Side-chain swaps in a minibinder against an MmcQ/YjbR family protein

The target is an MmcQ/YjbR family DNA-binding protein.

Target sequence: MATLDDVRKIADSLPGSEERVTSGGAAWFVRRKPYAWECHPWPSIPDDIRAILAAELVVAVKVADPMDGSALVQMHPDVFLRTTTPWSEPKVAFRLAAIEADHLAELVTDAWRVQAPKYLHQQLDALGLGAQAGEPPPRHDDPADGGWSLELRSPSPSRQAETPVAARR

Starting binder sequence: SKEFYEEYLKARKNRKDLIKFLKKLLKEAKENENAYKILQLIKKEYEEENDEEDDEIIDIFTDFEIQFN

Predicted structure:
């Protein structure tokens, strides 16, 4: 049985994640854009969903593909709530008391990845790869001479212009 | 619809009018697909055209994004 504190614990591990209180309760943001939130009813929400929201905590998270949300509802209708507004951005809502802890962590982290820019993804990945082992700072991706298409780098001289040399090391 | 977008073009000339219009449009978007799509378009255009973000406008777009449904 998961709680809002379980969501907070996961979110605290995600680079750039901030919690705010909204009209519906807690919400989690990265770069001032939301990726997870406590749900509240709309005036036109179906009665069965309204009853669930009145009785228990429901959290929604962004998903990359609306089919992923639909599949979760289909496979686990005891956990996930159907979407009632098909035109809205892809998300999935779930009963916090019913979701497994590992699944909650996966969904919250994946939602953060949907919302967060690439440089924050890299920060999270570096924490998992052994940044605590004292490795030197990662160098640029660079096989500028590498064969995989980095042509954008070849013709872009400007980004290095102001640091022609690692100043003295 | 087009009528919402035309109202936007008038309202965006003045910050207070824009905020009033966006709050109105947010209420409409909760039950109206056309209003939702227009607000989504306006949000996208505003974020692309403005380097400095108005906190009150960002709060409206936040409320728009976090709605259940």
């Amino acid at each position: 049985m998961a709680t809002l504190d379980d969501v907070r614990k996961i979110a605290d591990s995600l680079p750039g994640s901030e919690e705010r209180v909204t009209s519906g309760g807690a919400a989690w943001f990265v770069r001032r854009k939301p990726y997870a939130w406590e749900c509240h009813p709309w005036p036109s929400i179906p009665d069965d969903i309204r009853a669930i929201l009145a009785a228990e905590l429901v959290v929604a998270v962004k998903v990359a593909d609306p089919m992923d949300g639909s599949a979760l509802v289909q496979m686990h209708p005891d956990v996930f709530l159907r979407t009632t507004t098909p035109w809205s951005e892809p998300k999935v809502a779930f009963r916090l008391a019913a979701i497994e802890a590992d699944h909650l962590a996966e969904l919250v982290t994946d939602a953060w990845r949907v919302q967060a820019p690439k440089y924050l993804h890299q920060q999270l990945d570096a924490l998992g790869l052994g940044a605590q082992a004292g490795e030197p700072p990662p160098r640029h991706d660079d096989p500028a001479d590498g064969g995989w298409s980095l042509e954008l780098r070849s013709p872009s001289p400007s980004r290095q212009a102001e640091t022609p040399v690692a100043a003295r090391r | 619809s087009k009528e919402f977008y035309e109202e936007y073009l008038k309202a965006r000339k003045n910050r207070k009018d824009l905020i009033k219009f966006l709050k109105k449009l947010l209420k409409e978007a909760k039950e109206n697909e056309n209003a939702y799509k227009i607000l989504q378009l306006i949000k996208k255009e505003y974020e692309e055209e403005n380097d400095e973000e108005d906190d009150e406008i960002i709060d409206i777009f936040t409320d728009f994004e976090i709605q259940f449904n």

All structures and binding effects described here are computed, and none has been measured.

1. The binder bearing Glu47Ile/Glu65Gln/Phe68Arg is predicted to engage the target far less tightly than the starting design does. Originally, Glu47 and Glu65 form salt bridges with target Lys33 and Lys62, respectively, and Phe68 lies against target Cys39, Ile45, Ile49 and Ala93. The variant cannot be placed reliably, but removing those acids and putting a charge into a nonpolar patch are both plausible costs.

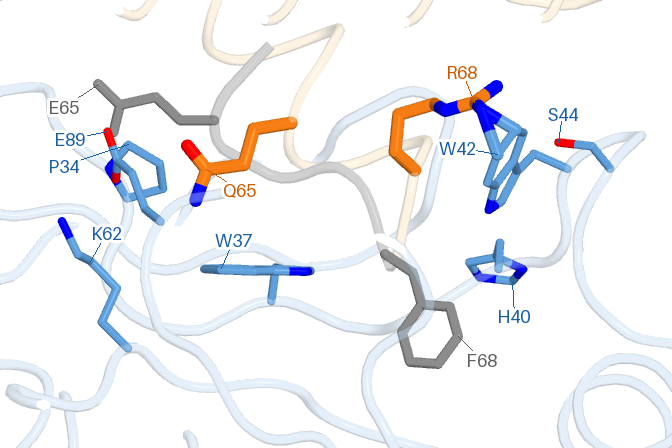
Phe68Arg and Glu65Gln near target Pro34, Trp42 and Lys62, with old side chains gray, new ones orange and target residues blue. Here and below, any dashes link polar atoms that lie close in one sampled model; some don't hold up in repeat predictions, and the text doesn't count them.

2. Variant Glu31Lys/Phe68Tyr shows roughly unchanged predicted affinity, so the starting design remains the running best. The binder resettles, and position 31 trades contact with target Ser44 for a glancing touch on Trp87. Tyr68 leaves the nonpolar patch and makes a backbone hydrogen bond to target Lys91, while binder Glu53 gains a salt bridge to target Arg32. Gains and losses may cancel.

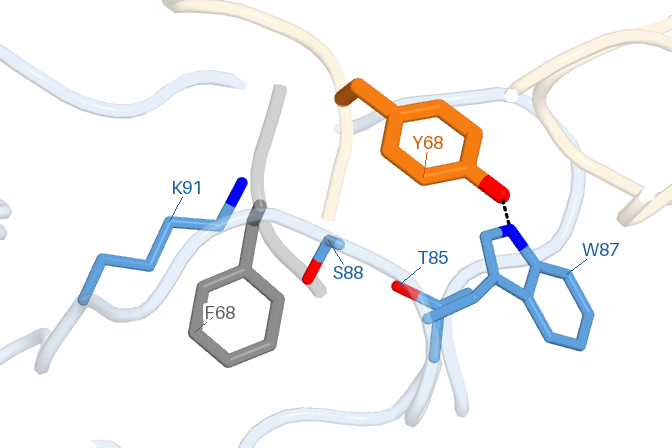
Phe68Tyr near target Thr85, Trp87 and Lys91, with the old binder laid onto the new pose.

3. Engineered into the running best, Glu33Asn/Phe68Val loosens predicted binding. Glu33 had rested on target Trp87, and Phe68 had covered the patch around target Ile45. Shorter side chains may reach these surfaces poorly, although the variant's position is too uncertain to show this.

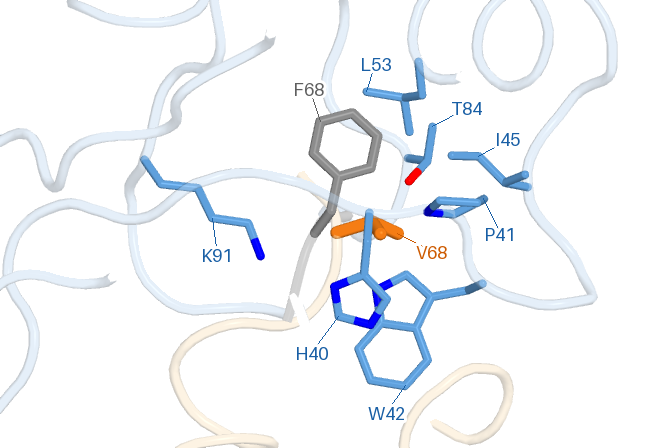
Phe68Val near target Trp42, Ile45 and Leu53.

4. The binder bearing Glu65Lys/Asn69Gly is expected to engage the target less tightly than the running best does. No dependable complex emerges. Lysine at 65 would put a positive charge where the acid paired with target Lys62, and glycine at 69 removes a side chain that lay against target Trp42 and Thr85.

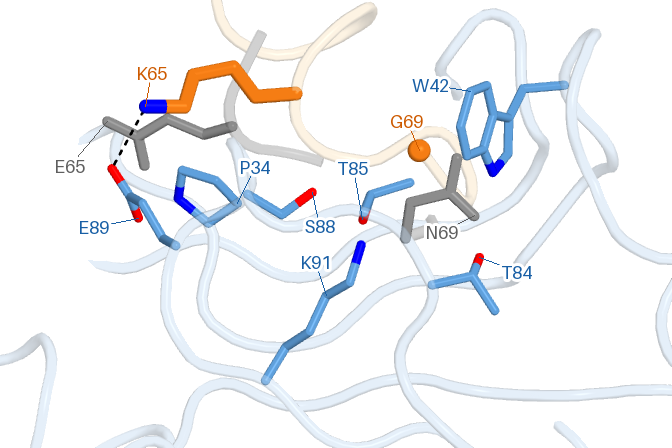
Asn69Gly and Glu65Lys near target Pro34, Trp42, Thr85 and Glu89.

5. Variant Lys30Phe/Asp59Gln/Glu65Phe brings a predicted loss of affinity. Before the swaps, Lys30 leans on target Trp42, Asp59 pairs with target Arg20, and Glu65 with target Lys62. The new arrangement is unresolved, but neither glutamine nor phenylalanine can keep a salt bridge, which may explain the loss.

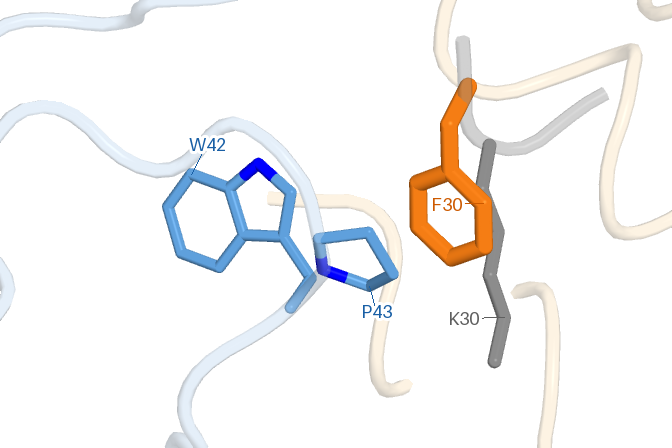
Lys30Phe near target Trp42 and Pro43.

6. Introduced into the running best, Glu31Lys/Thr62Gly tightens predicted binding, and both swaps are carried forward. Position 31 lets go of target Ser44, and position 62 exchanges contact with target Phe29 for a light touch on Pro34. The binder repositions, its Lys43 and Glu53 forming salt bridges with target Glu89 and Lys33, while its Tyr36 and Asn69 lose hydrogen bonds to target Glu89 and Thr85. Removing the threonine side chain may permit this fit, but the swaps are not tested separately.

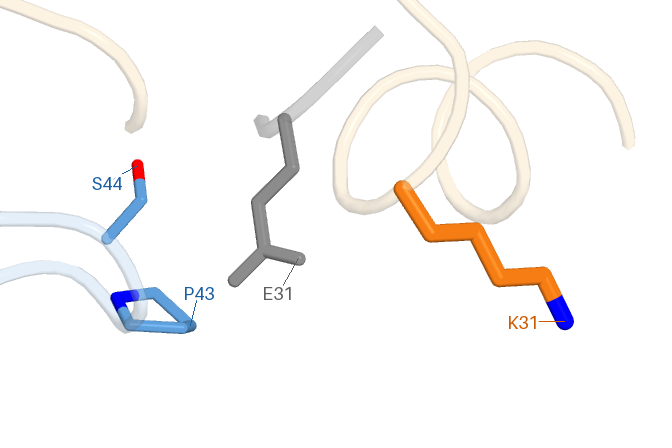
Glu31Lys near target Pro43 and Ser44.

7. The binder bearing Glu53Gly/Phe64Tyr/Ile66Val is predicted to hold the target less tightly than the running best does. Its placement is uncertain. Glycine gives up the new salt bridge to target Lys33, and valine shortens a side chain seated against target Phe29, Pro34 and Trp37. Phe64 only grazed target Glu89, so its replacement seems a less likely cause.

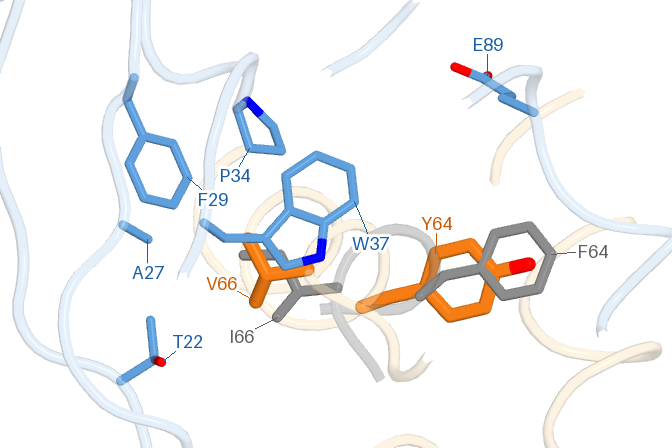
Ile66Val and Phe64Tyr near target Phe29, Pro34, Trp37 and Glu89.

8. Variant Glu33Asp/Ile66Ala lowers predicted affinity. As the binder moves, position 33 trades contact with target Trp87 for a hydrogen bond to Ser44. Ala66 still meets target Pro34 and Trp37 but no longer Phe29, and binder Ile58 comes away from target Lys33. A methyl group probably covers too little of this aromatic patch.

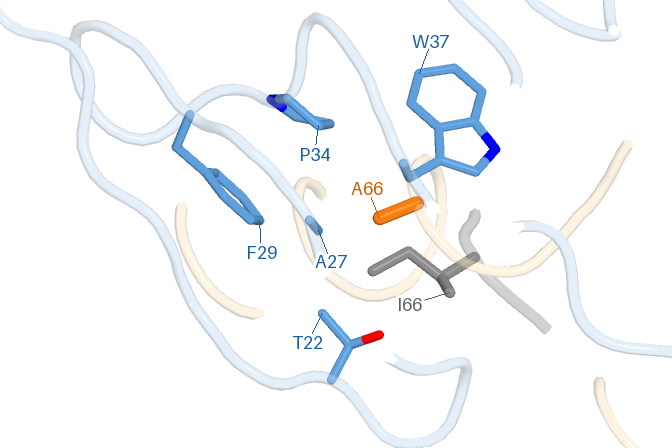
Ile66Ala near target Phe29, Pro34 and Trp37.

9. Built into the running best, Tyr36Phe/Lys37Arg/Phe64Ala greatly tightens predicted binding, and all three swaps are kept. Positions 36 and 37 stay against target Trp87, whose indole ring suits both a phenyl group and arginine's flat, charged end. Position 36 loses target Ser88, and Ala64 makes no lasting contact. In the adjusted complex, binder Glu47 pairs with target Lys33, binder Glu65 moves from target Pro34 to Trp37, and binder Phe68 reaches target Pro43. No single swap can be credited.

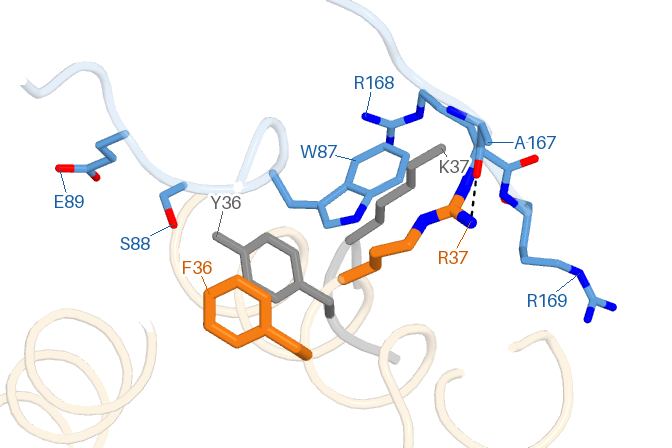
Tyr36Phe and Lys37Arg near target Trp87, Ser88 and Glu89.

10. The binder bearing Ser1Gln/Arg37Gln/Ile58Glu is modelled as engaging the target far less tightly than the running best does. Position 1 stays out of the interface, and Gln37 still touches target Trp87, though without a positive charge to offer the ring. Ile58 had rested against target Arg32 and Lys33, which Glu58 only skims despite its complementary charge, suggesting that nonpolar bulk matters here. Binder Ile66 also loses target Phe29.

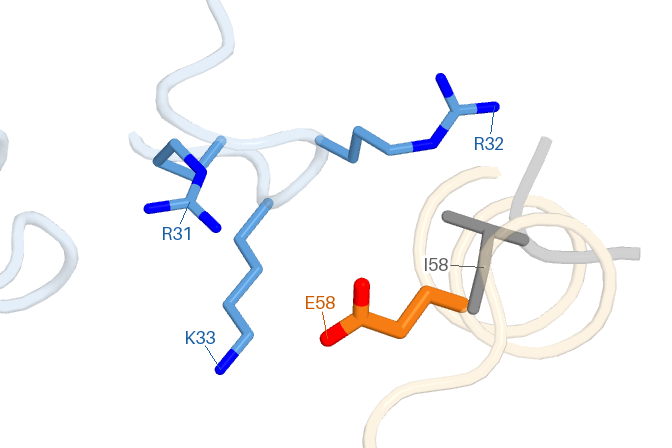
Ile58Glu near target Arg31, Arg32 and Lys33.

11. Variant Asn34Val/Glu47Asp gives a large predicted loss of affinity. Neither residue at 34 has a lasting target contact. The shorter Asp47 loses the salt bridge to target Lys33 yet remains near the negative target Glu89, apparently keeping the repulsion without the attraction. The binder also slides, so that its Lys43, Ala64 and Glu65 meet target Trp87 in place of its Glu33 and Arg37.

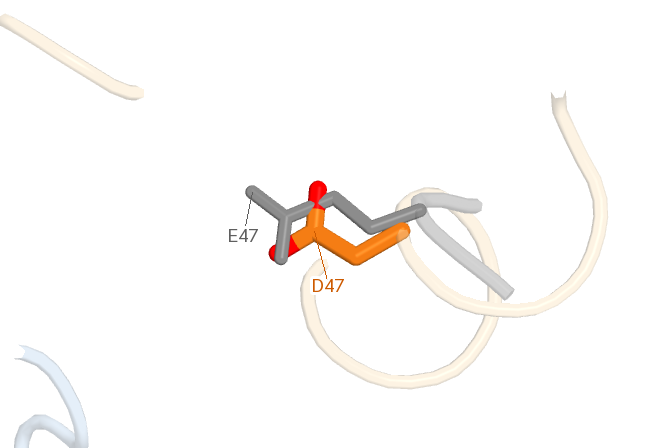
Glu47Asp, with the old binder laid onto the new pose and no target residue close enough to be drawn.

12. Engineered into the running best, Glu53Pro/Asp59Leu greatly loosens predicted binding. The swaps remove the salt bridges from Glu53 to target Lys33 and from Asp59 to target Arg32. The binder adopts a different orientation, with Pro53 against target Ala27, Phe29, Pro34 and Trp37, and Leu59 disengaged. The two acids may help hold the helices in register.

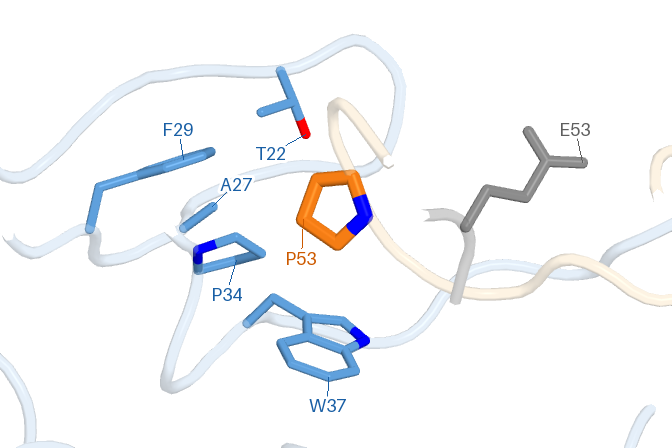
Glu53Pro near target Phe29, Pro34 and Trp37, with the old binder laid onto the new pose.

13. The binder bearing Glu33Asp/Gln67Ala is predicted to engage the target more tightly than the running best does, and takes its place. Asp33 withdraws from target Trp87, and position 67 remains marginal, near target Trp42. Binder Gln40 now hydrogen-bonds to the backbone of target Trp87, binder Glu65 regains target Pro34, and the backbone of binder Phe68 bonds to target Lys91. The benefit seems indirect, and comes although binder Glu47 loses its salt bridge. Glu33Asp also appeared in round 8, hinting that Ile66Ala was the liability there.

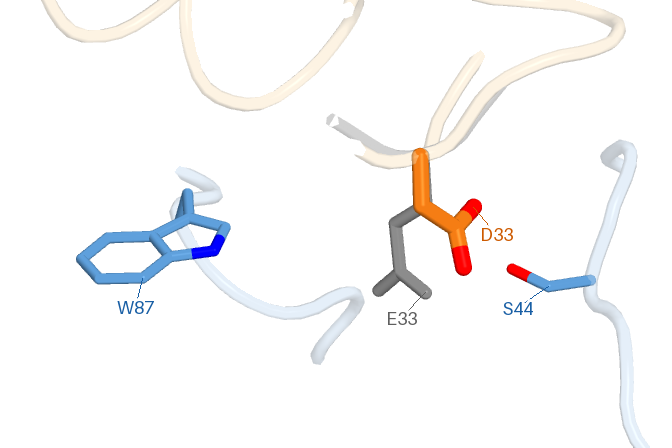
Glu33Asp near target Ser44 and Trp87.

14. Variant Phe36His/Ile58Val/Ile66Ala reduces predicted affinity. His36 keeps target Thr85 and Trp87 and adds a hydrogen bond to the latter, while Val58 retains target Arg32 and Lys33. Ala66, however, loses target Phe29 and Pro34, keeping only Trp37, and the hydrogen bonds that binder Gln40 and Phe68 gained in round 13 disappear. Thinner nonpolar contact at 66 is a likely contributor.

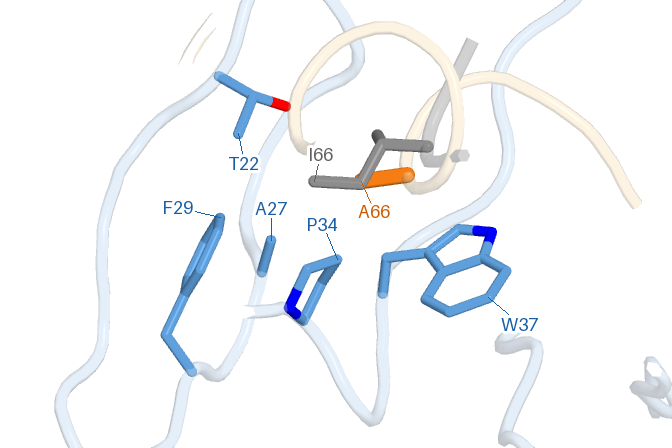
Ile66Ala near target Phe29, Pro34 and Trp37.

15. Introduced into the running best, Glu53Phe/Phe68Trp/Asn69Trp sharply weakens predicted binding. Phe53 touches target Lys33 but cannot form the salt bridge. Trp68 moves from target Pro43 and Lys91 to Trp42 and Thr85. Trp69 gives up the asparagine's hydrogen bonds to target Trp37 and Thr84 and spreads over a largely nonpolar surface including Cys39, Ile45, Ile49 and Leu53. This broader contact seemingly fails to repay the lost polar pairings.

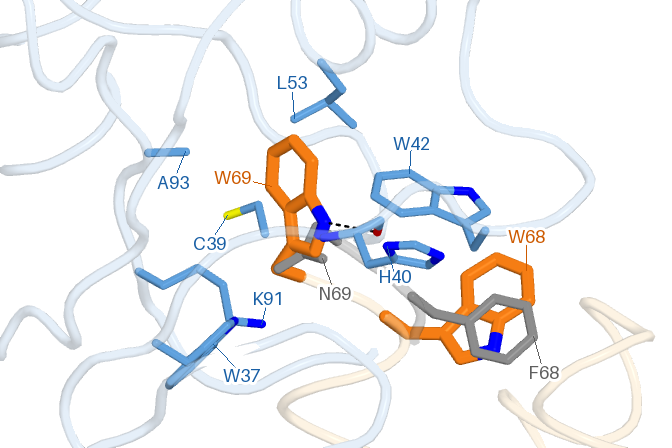
Asn69Trp and Phe68Trp near target Trp37, Cys39, Trp42 and Lys91.

16. The binder bearing Glu53Arg/Ala67Gly is expected to engage the target less tightly than the running best does. Arg53 sets a positive charge beside target Lys33, presumably turning attraction into repulsion. Gly67 gains a backbone hydrogen bond to target Lys91, but in the displaced complex binder Glu65 leaves target Pro34 and Trp37, and binder Gln40 loses its hydrogen bond to target Trp87.

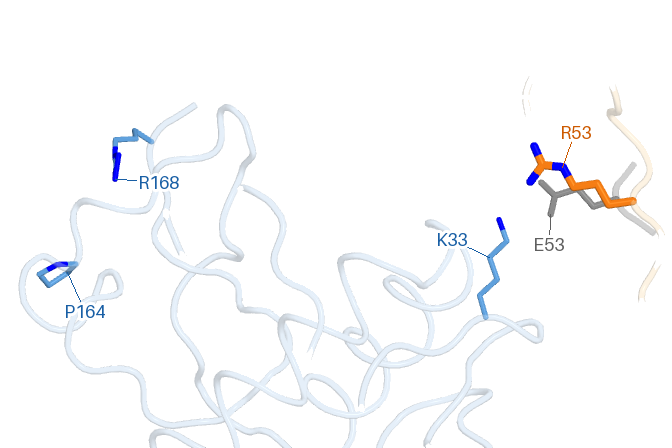
Glu53Arg near target Lys33, Pro164 and Arg168.

17. Variant Glu3Lys/Ile66Ala shows a predicted drop in affinity. Position 3 lies outside the interface before and after, making this the clearest, though not isolated, test of position 66. Alanine again keeps only target Trp37, losing Phe29 and Pro34. The binder shifts, its Asp33 reaching target Pro43 and Ser44 while its Gln40 leaves target Trp87.

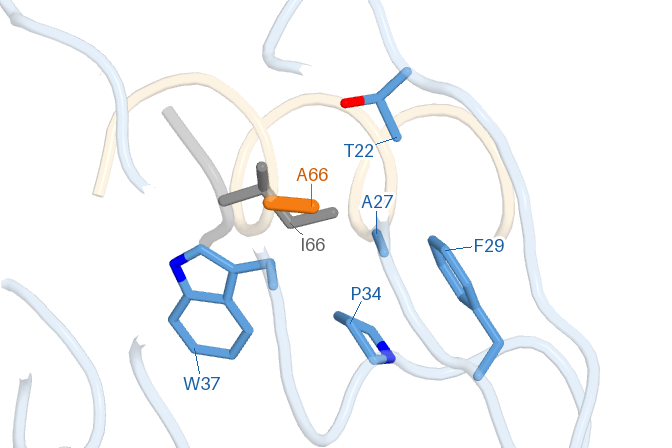
Ile66Ala near target Thr22, Phe29, Pro34 and Trp37.

The best design overall comes from round 13 and carries Glu31Lys/Glu33Asp/Tyr36Phe/Lys37Arg/Thr62Gly/Phe64Ala/Gln67Ala. It is predicted to bind far better than the starting design, with a confidently modelled interface.

Final binder sequence: SKEFYEEYLKARKNRKDLIKFLKKLLKEAKKNDNAFRILQLIKKEYEEENDEEDDEIIDIFGDAEIAFN

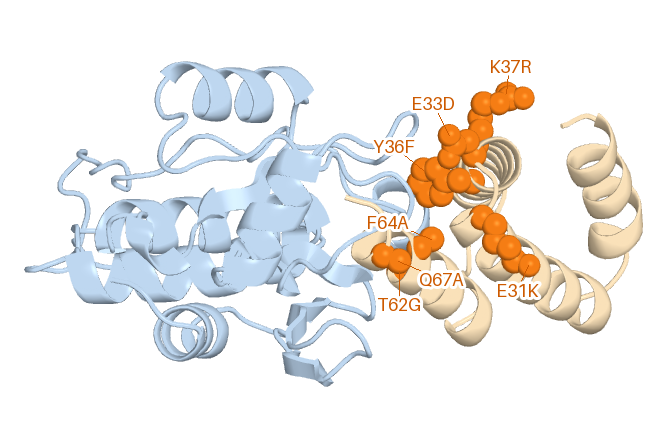
The final complex, with the target pale blue, the binder pale orange and side chains that differ from the start as orange spheres.

The predictions favor a binder that covers two aromatic sites and pairs with the charges around them, although every swap was tested in combination. Target Phe29, Pro34 and Trp37 call for a full-sized nonpolar side chain such as binder Ile66, since all variants with valine or alanine there fare worse. Target Trp87 is well served by binder Phe36, Arg37 and the hydrogen-bonding Gln40.

Acids are favored at binder positions 53, facing target Lys33, at 55 and 59, facing target Arg32, and at 65, facing target Lys62. Binder Lys43 complements target Glu89, and binder Ile58 supplies nonpolar contact with target Arg32 and Lys33. Glutamate remains preferred at binder position 47, though its final contacts do not explain why. At the binder's end, Phe68 rests on target Pro43, with tyrosine tolerated in the starting design, and Asn69 provides hydrogen bonds. Small residues at binder positions 62, 64 and 67 accompany the gains. The predictions argue against neutralizing or reversing the interface acids, shrinking Ile66, putting an acid at 58, or exchanging polar pairings for sheer aromatic bulk.